# Fitting a nanobody to the UPF0225 protein DVK44_30620

A surface that mixes oily and charged groups poses a chemical problem: a binder must cover the nonpolar patches while finding partners for the polar groups it takes out of water. This site, on the UPF0225 protein DVK44_30620 from Actinomycetes, set aromatic rings beside acidic side chains across strands, loops and helices.

Target sequence: MARRTSRTARTRTSARSAPGTAALTPTPPTAPAGPCPCGRGEPYGACCGRFHTGAAAAPTPELLMRSRYSAFALLDAPYLLRTWAPATRPARLDLDPGTRWTGLEILETTGGSAFHPAGTVTFRARFREGGRDGELLERSRFERYGGAWVYVDGTFPE

Starting nanobody (VHH): QVQLQESGGGLVQAGGSLTLSCAVSGLTSSSYIMGWFRQAPGKEREFVAAISWSGGSTYYTDSVKGRFTISRDNAKNTVFLQMNSLKPEDTAVYYCAAGSPLGFSPVGAESGYYYWGQGTQVTVSS

Structure prediction before any mutation:
């Protein structure tokens, strides 16, 4: 049985409406206005935002990886969990708001076309944490689940 | 080529203290997080503590908060678990693990940890 809930680290700063105050008309959720965190140069809403809102599913492992990177940068744990293979999905995902993701470079992809049941993406992600610059080199594995691509697991390539 | 080697386990009286160490070799191309897990006889392995790559963030399971402290020395590629006020229920094999800042949860999930040590036994007697 998979747990679907995780506390989104520092999810919202808005105060709840006070009990004695009439609820204001909800403001629509505000997407990031600038370029997509994944680094393709497109605005977020035209890039990974399409996948985060559910308007489309990511059609390749590369685009799924980019959308998941953007979700990490935006602390969108629900998106990460719903794009995770059930067999490897964590019961809970606590994202560290102290990690600022500063770049993504796709290095290699294998498989993952419309005719492949699986694929991999090797990438370099840069981040800043604790006042220091770090770098993650990872090969992520993806497979189809219910017709959509999902993340399975990863390794640190040499 | 990646190796994680725990040390510092042993027998200790309830209320006592013990420091575990984990030496990491062969991980030079990625900034990784470190965690400690434990497995008591007949039980599932459970999360104990984790520390971010820089050491700026630490995470603990509720039952060890205030008693255990995780730390790391990146110059020596070593992670420590200081265990104070030990209880018989802390008896377990303790494993260190190294994982990705992406794709893991430091609480309750092993899937983000790609490399594991062989484990070191901690036994807390009454």
């Amino acid at each position: 049985m998979a747990r679907r809930t995780s506390r989104t680290a520092r999810t919202r700063t808005s105060a709840r409406s006070a009990p004695g105050t009439a609820a204001l008309t909800p403001t629509p959720p505000t997407a990031p206005a600038g370029p997509c965190p994944c680094g393709r140069g497109e605005p977020y809403g035209a890039c990974c935002g399409r996948f985060h809102t559910g308007a489309a599913a990511a059609p390749t492992p590369e685009l799924l990886m980019r959308s998941r990177y953007s979700a990490f940068a935006l602390l969108d744990a629900p998106y990460l969990l719903r794009t995770w293979a059930p067999a490897t999905r964590p019961a809970r995902l606590d994202l560290d708001p102290g990690t600022r993701w500063t770049g993504l470079e796709i290095l290699e992809t294998t498989g993952g076309s419309a005719f492949h049941p699986a694929g991999t993406v090797t990438f370099r992600a840069r981040f800043r944490e604790g006042g220091r610059d770090g770098e993650l080199l990872e090969r992520s594995r993806f497979e189809r689940y219910g017709g959509a691509w999902v993340y399975v697991d990863g390794t640190f390539p040499e | 080529q990646v190796q994680l080697q725990e040390s510092g386990g042993g027998l200790v009286q309830a209320g006592g203290s013990l420091t575990l160490s984990c030496a990491v070799s062969g991980l030079t191309s990625s900034s990784y997080i470190m965690g400690w897990f434990r497995q008591a006889p007949g039980k599932e392995r459970e999360f104990v503590a984790a520390i971010s790559w820089s050491g700026g963030s630490t995470y603990y399971t509720d039952s060890v908060k205030g008693r255990f402290t995780i730390s790391r020395d990146n110059a020596k590629n070593t992670v420590f678990l200081q265990m104070n006020s030990l209880k018989p229920e802390d008896t377990a094999v303790y494993y260190c693990a190294a994982g990705s800042p992406l794709g893991f949860s430091p609480v309750g999930a092993e899937s983000g940890y790609y490399y594991w040590g062989q484990g070191t036994q901690v036994t807390v007697s009454s």

All structures and binding effects here were model predictions and should not be taken as experimental findings. Numbering runs sequentially along each chain, without an antibody scheme. Each step made a mutation in the template, the best nanobody up to that point.

## Step 1: L102T

The model suggested that L102T left affinity far lower than before. In CDR3, L102 had nestled among the target's F72, W101, F123 and L136, and the variant could not be placed reliably. Threonine, shorter and more polar, probably filled this hydrophobic pocket poorly.

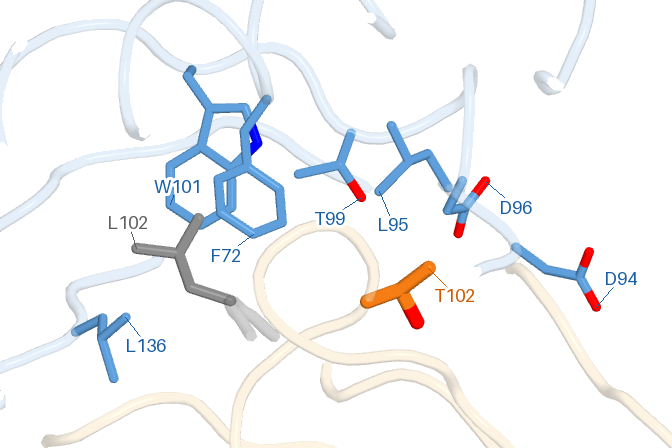
L102T overlaid on the template's pose near target F72, W101 and L136, with the old side chain gray, the new one orange and target residues blue. Dashes in these pictures mark polar contacts in a single prediction; the text goes by what most predictions agree on, which may be fewer bonds.

## Step 2: L27F

I'd call L27F a predicted loser for binding. L27, in CDR1, had rested against the target's F156, whereas phenylalanine kept no consistent contact. Both are hydrophobic, so shape may have mattered more than oiliness.

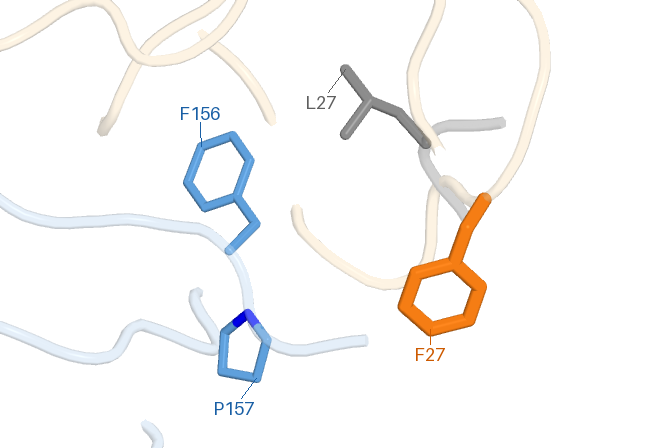
L27F beside target F156 and P157.

## Step 3: Y59K

With Y59K, predicted binding went down sharply. Y59, in CDR2, had only grazed the target's D96, and no dependable pose emerged with lysine. A positive charge near an aspartate looks attractive on paper, and the contacts did not explain the loss.

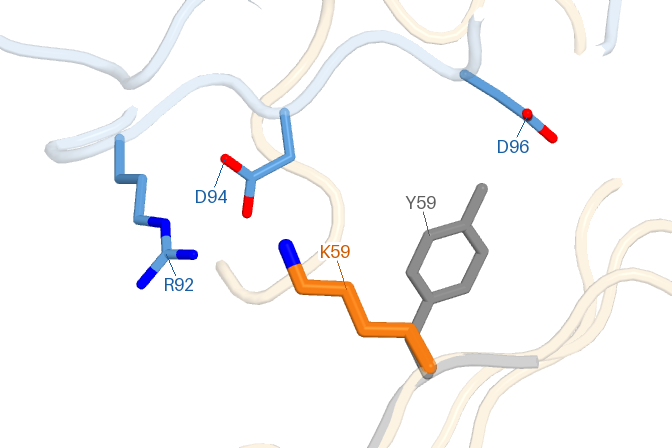
Y59K overlaid on the template's pose near target R92, D94 and D96.

## Step 4: P101I

Against the template, P101I lost heavily on predicted affinity. The nanobody's P101 had sat against the target's W101, F127 and L136; the variant's placement was uncertain. Proline both fits well against aromatic rings and restrains the backbone, and isoleucine may have sacrificed that combination.

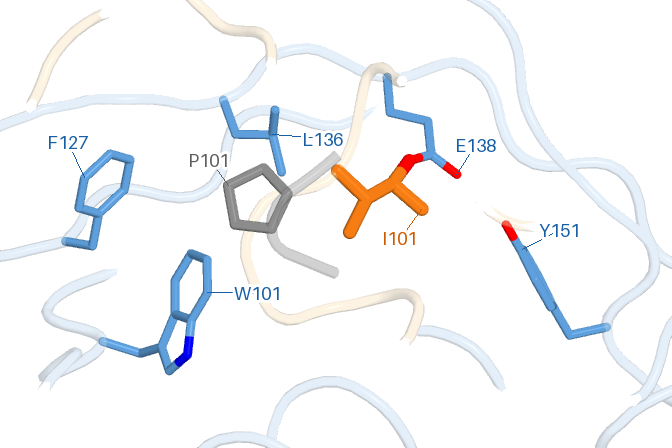
P101I near target W101, F127 and L136.

## Step 5: S30T

For S30T, we'd expect stronger binding than the template's. Like serine, this CDR1 threonine hydrogen-bonded to the backbone of target L137 and touched F156. The pose shifted, and the nanobody's S29 gained a hydrogen bond to target E158. The added methyl may have steadied the loop while preserving the hydroxyl. S30T was carried into the template.

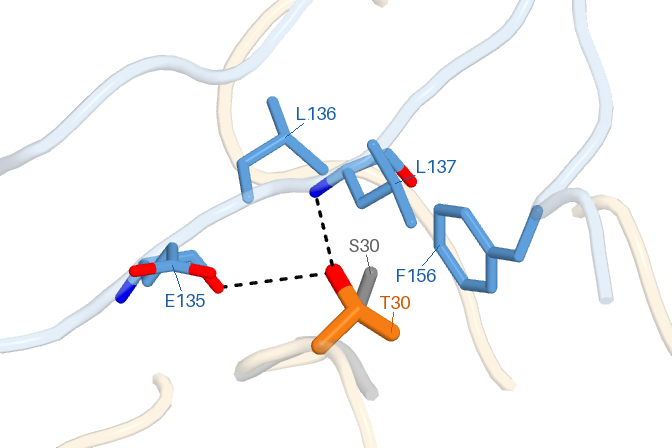
S30T near target L137 and F156.

## Step 6: S31R

The S31R variant was computed to bind much more weakly than the template. In CDR1, arginine kept the contacts with target F127 and G134 and the backbone pairing with E135, but lost serine's side-chain hydrogen bond to the E135 backbone. As the pose moved, the nanobody's W53 lost its hold on target F127, E129 and G134. New contacts with target D96 and E129 apparently did not compensate.

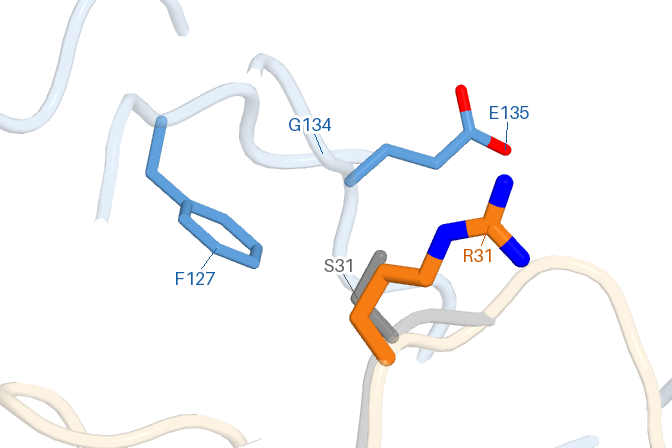
S31R near target F127, G134 and E135.

## Step 7: G103E

The model suggested that G103E lowered affinity greatly. G103, in CDR3, had just brushed the target's F72, and the variant found no trustworthy pose. Glutamate probably brought bulk and charge where there was little room for either.

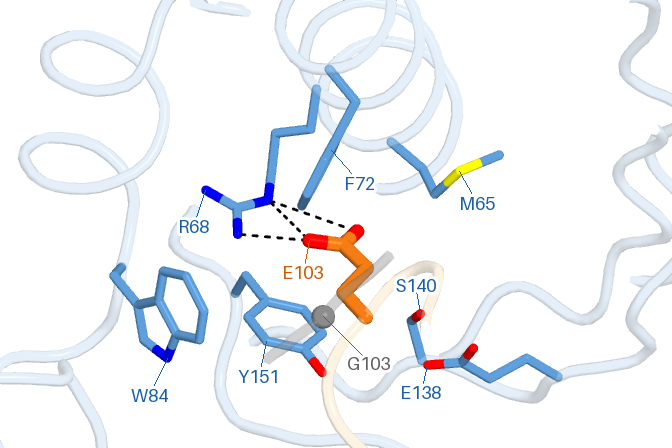
G103E near target F72, W84 and E138.

## Step 8: T30F

I'd call T30F a heavy loser for predicted binding. Phenylalanine leaned on target L137 but gave up threonine's hydrogen bond to that residue's backbone and its contact with F156. The pose shifted, and the nanobody's S29 let go of target E158. Together with step 5, this suggested that the position suited a small hydroxyl-bearing side chain.

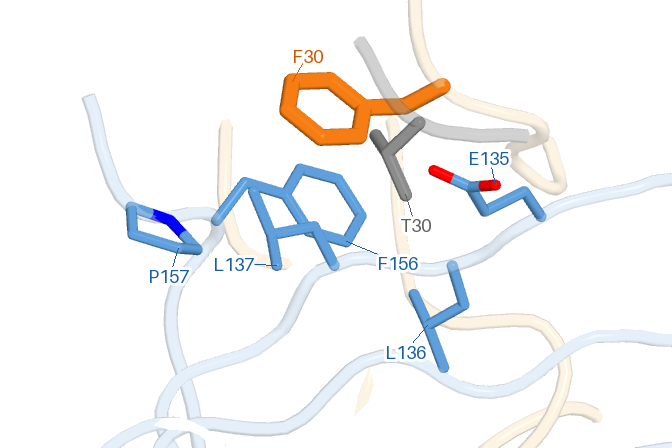
T30F near target L137 and F156.

## Step 9: S100G

With S100G, modelled binding fell steeply. S100, in CDR3, had hydrogen-bonded to target E138 and touched F156; the glycine variant had no credible placement. Removing the hydroxyl took a partner from the carboxylate, and glycine may also have loosened the loop.

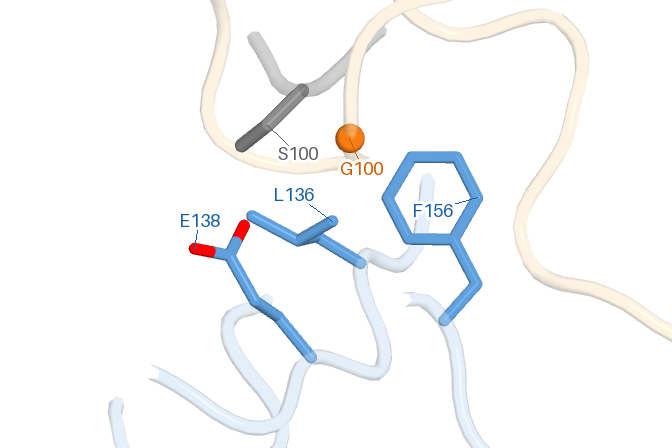
S100G overlaid on the template's pose near target L136, E138 and F156.

## Step 10: L102Y

Against the template, L102Y lost badly on predicted affinity. Tyrosine still touched target W101 and gained a hydrogen bond to E129, but abandoned F72, F123 and L136. In the shifted pose, the nanobody's P101 also left target W101. With threonine having fared poorly too, the pocket seemed to prefer a medium-sized, wholly nonpolar side chain.

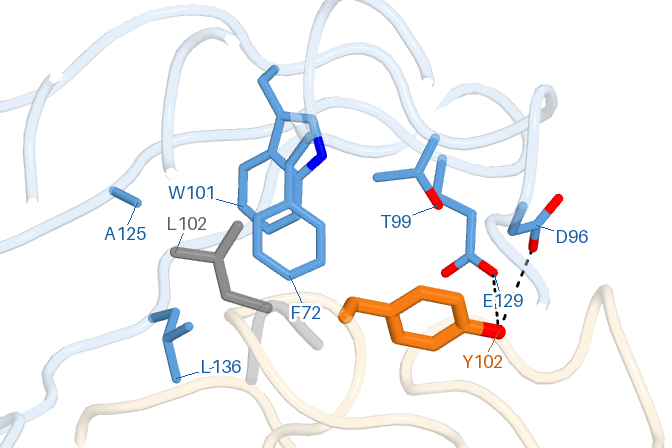
L102Y near target F72, W101, E129 and L136.

## Step 11: Y32F

For Y32F, we'd expect far weaker binding than the template's. Y32, in CDR1, had lain against target F156, and the variant could not be positioned with confidence. Only a hydroxyl was removed, and it had shown no hydrogen bond to the target, so the contacts left this result unexplained.

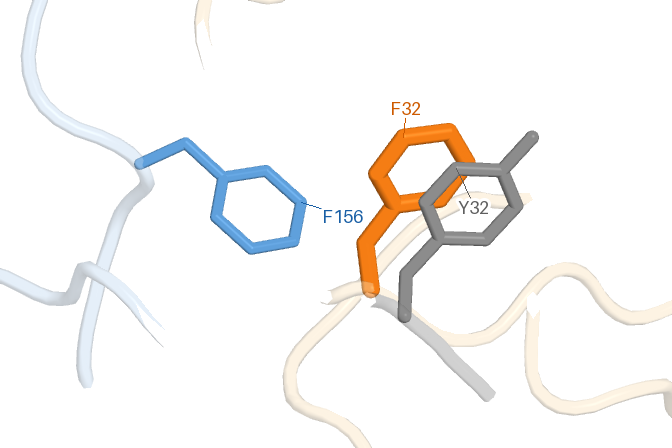
Y32F beside target F156.

## Step 12: Y115L

The Y115L variant was predicted to bind more strongly than the template. In CDR3, Y115 had touched target F156 and hydrogen-bonded to its backbone; leucine kept only the nonpolar contact. The pose shifted, separating the nanobody's S29 from target E158 and its S100 from target F156. Leucine may have fitted the ring better, though the contacts alone did not account for the gain. Y115L joined S30T in the template.

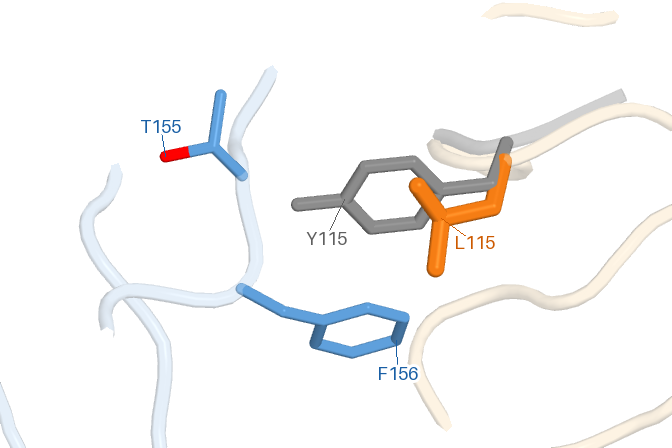
Y115L near target T155 and F156.

## Step 13: P101W

The model suggested that P101W left affinity much lower. Proline's snug seat against target W101, F127 and L136 gave way to an unreliable pose. As with isoleucine, a larger hydrophobic group did not help, which pointed to a need for proline's compact shape or rigidity.

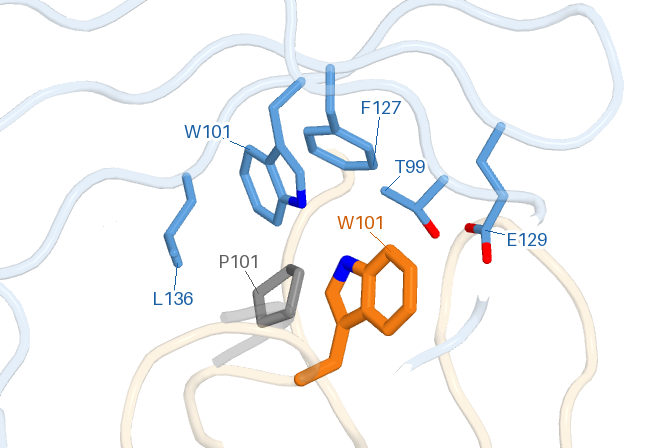
P101W near target W101, F127 and L136.

## Step 14: S57Y

I'd call S57Y a loser for modelled binding. In CDR2, serine's hydrogen bond to target D96 was exchanged for a ring resting on E129. The pose moved: the nanobody's T30 and S54 gained contacts, while its Y32, W53 and L102 parted from target F156, R132 and F72, respectively. The bulky ring may have nudged the binder out of a better fit.

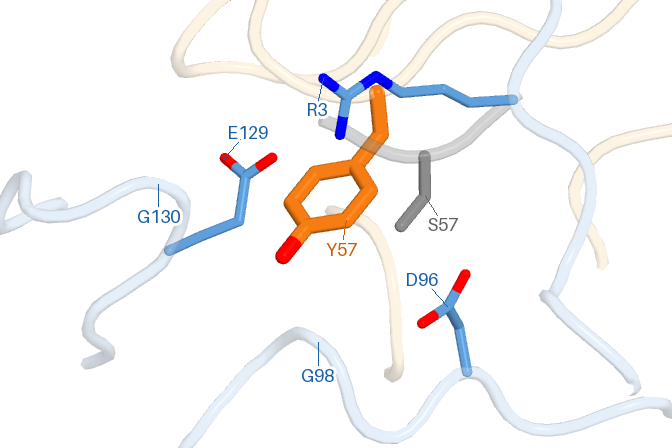
S57Y near target D96 and E129.

## Step 15: Y114K

With Y114K, predicted binding dropped a long way. Y114, in CDR3, had hydrogen-bonded to target E138 and Y151 while lying across E138, G154, T155 and F156. Lysine kept only F156, forming no salt bridge with E138, and in the altered pose the nanobody's L27 and S111 left target F156 and T88. A flexible charged chain apparently could not replace a broad ring with a well-placed hydroxyl.

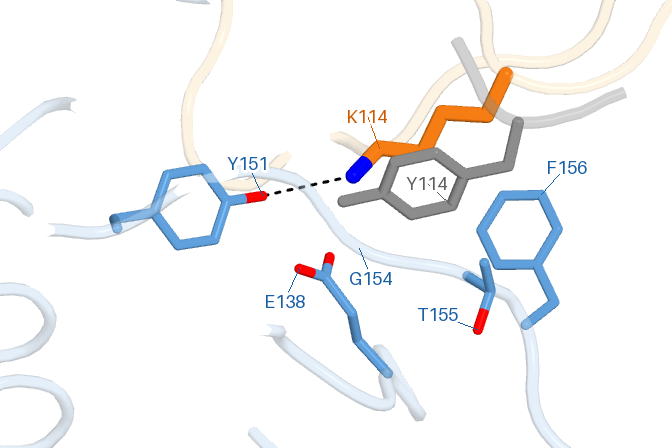
Y114K near target E138, Y151 and F156.

## Step 16: S29M

Against the template, S29M lost by a wide margin on predicted affinity. S29, in CDR1, had only skimmed target L137 and P157, and methionine yielded no convincing pose. Such slight contacts offered no clear explanation.

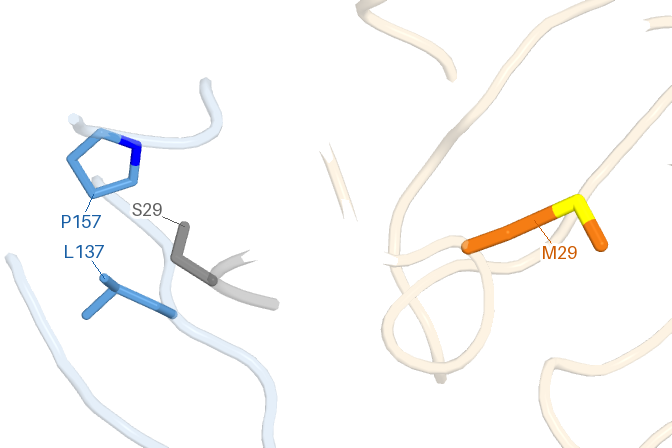
S29M overlaid on the template's pose near target L137 and P157.

## Step 17: S31R

For S31R, now alongside Y115L, we'd again expect much weaker binding than the template's. Arginine retained target F127 and the backbone pairing with E135 but lost serine's side-chain hydrogen bond. The pose shifted, and despite new nonpolar contacts in CDR3, the nanobody's W53 and S105 lost hydrogen bonds to target E129 and R92. The repeat supported a role for serine's small size and hydroxyl.

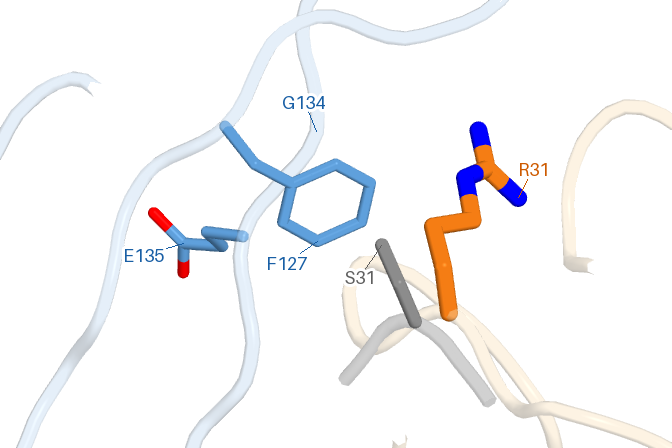
S31R near target F127, G134 and E135.

## What the target wants from a binder

The best design overall was S30T+Y115L. It had a confidently modelled interface and was predicted to bind far better than the starting nanobody.

Final sequence: QVQLQESGGGLVQAGGSLTLSCAVSGLTSTSYIMGWFRQAPGKEREFVAAISWSGGSTYYTDSVKGRFTISRDNAKNTVFLQMNSLKPEDTAVYYCAAGSPLGFSPVGAESGYYLWGQGTQVTVSS

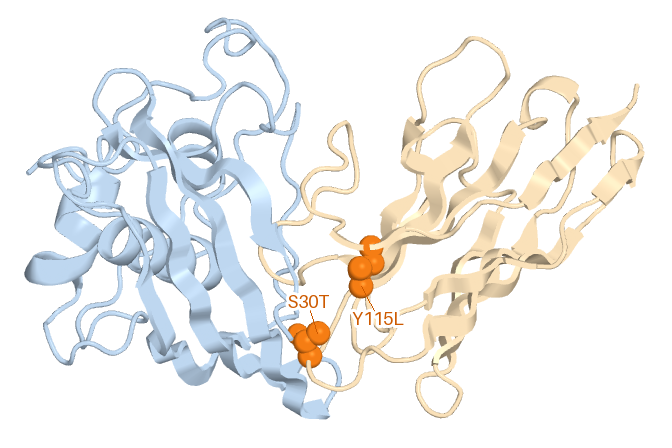
The final complex, with the target pale blue, the nanobody pale orange and the S30T and Y115L side chains as orange spheres.

The predictions favored a closely fitted hydrophobic center: the nanobody's P101 and L102 against target F72, W101, F123, F127 and L136, with glycine kept at binder position 103. Around target F156, they favored the nanobody's L27, Y32 and L115, along with Y114, whose hydroxyl reached target E138 and Y151.

Small hydroxyl-bearing side chains suited the polar contacts. The nanobody's T30 and S31 met the target backbone at L137 and E135, while its S57 and S100 met the carboxylates of target D96 and E138. Its W53 and S54 also held the region around target E129, but were never varied.

The predictions argued against bulk at binder positions 29, 30, 31, 57 and 101, polar replacements for L102, and new charges at 31, 59, 103 and 114, even with acidic target residues nearby. They also disfavored stripping the hydroxyl from the nanobody's Y32 or S100, or trading its L27 for phenylalanine.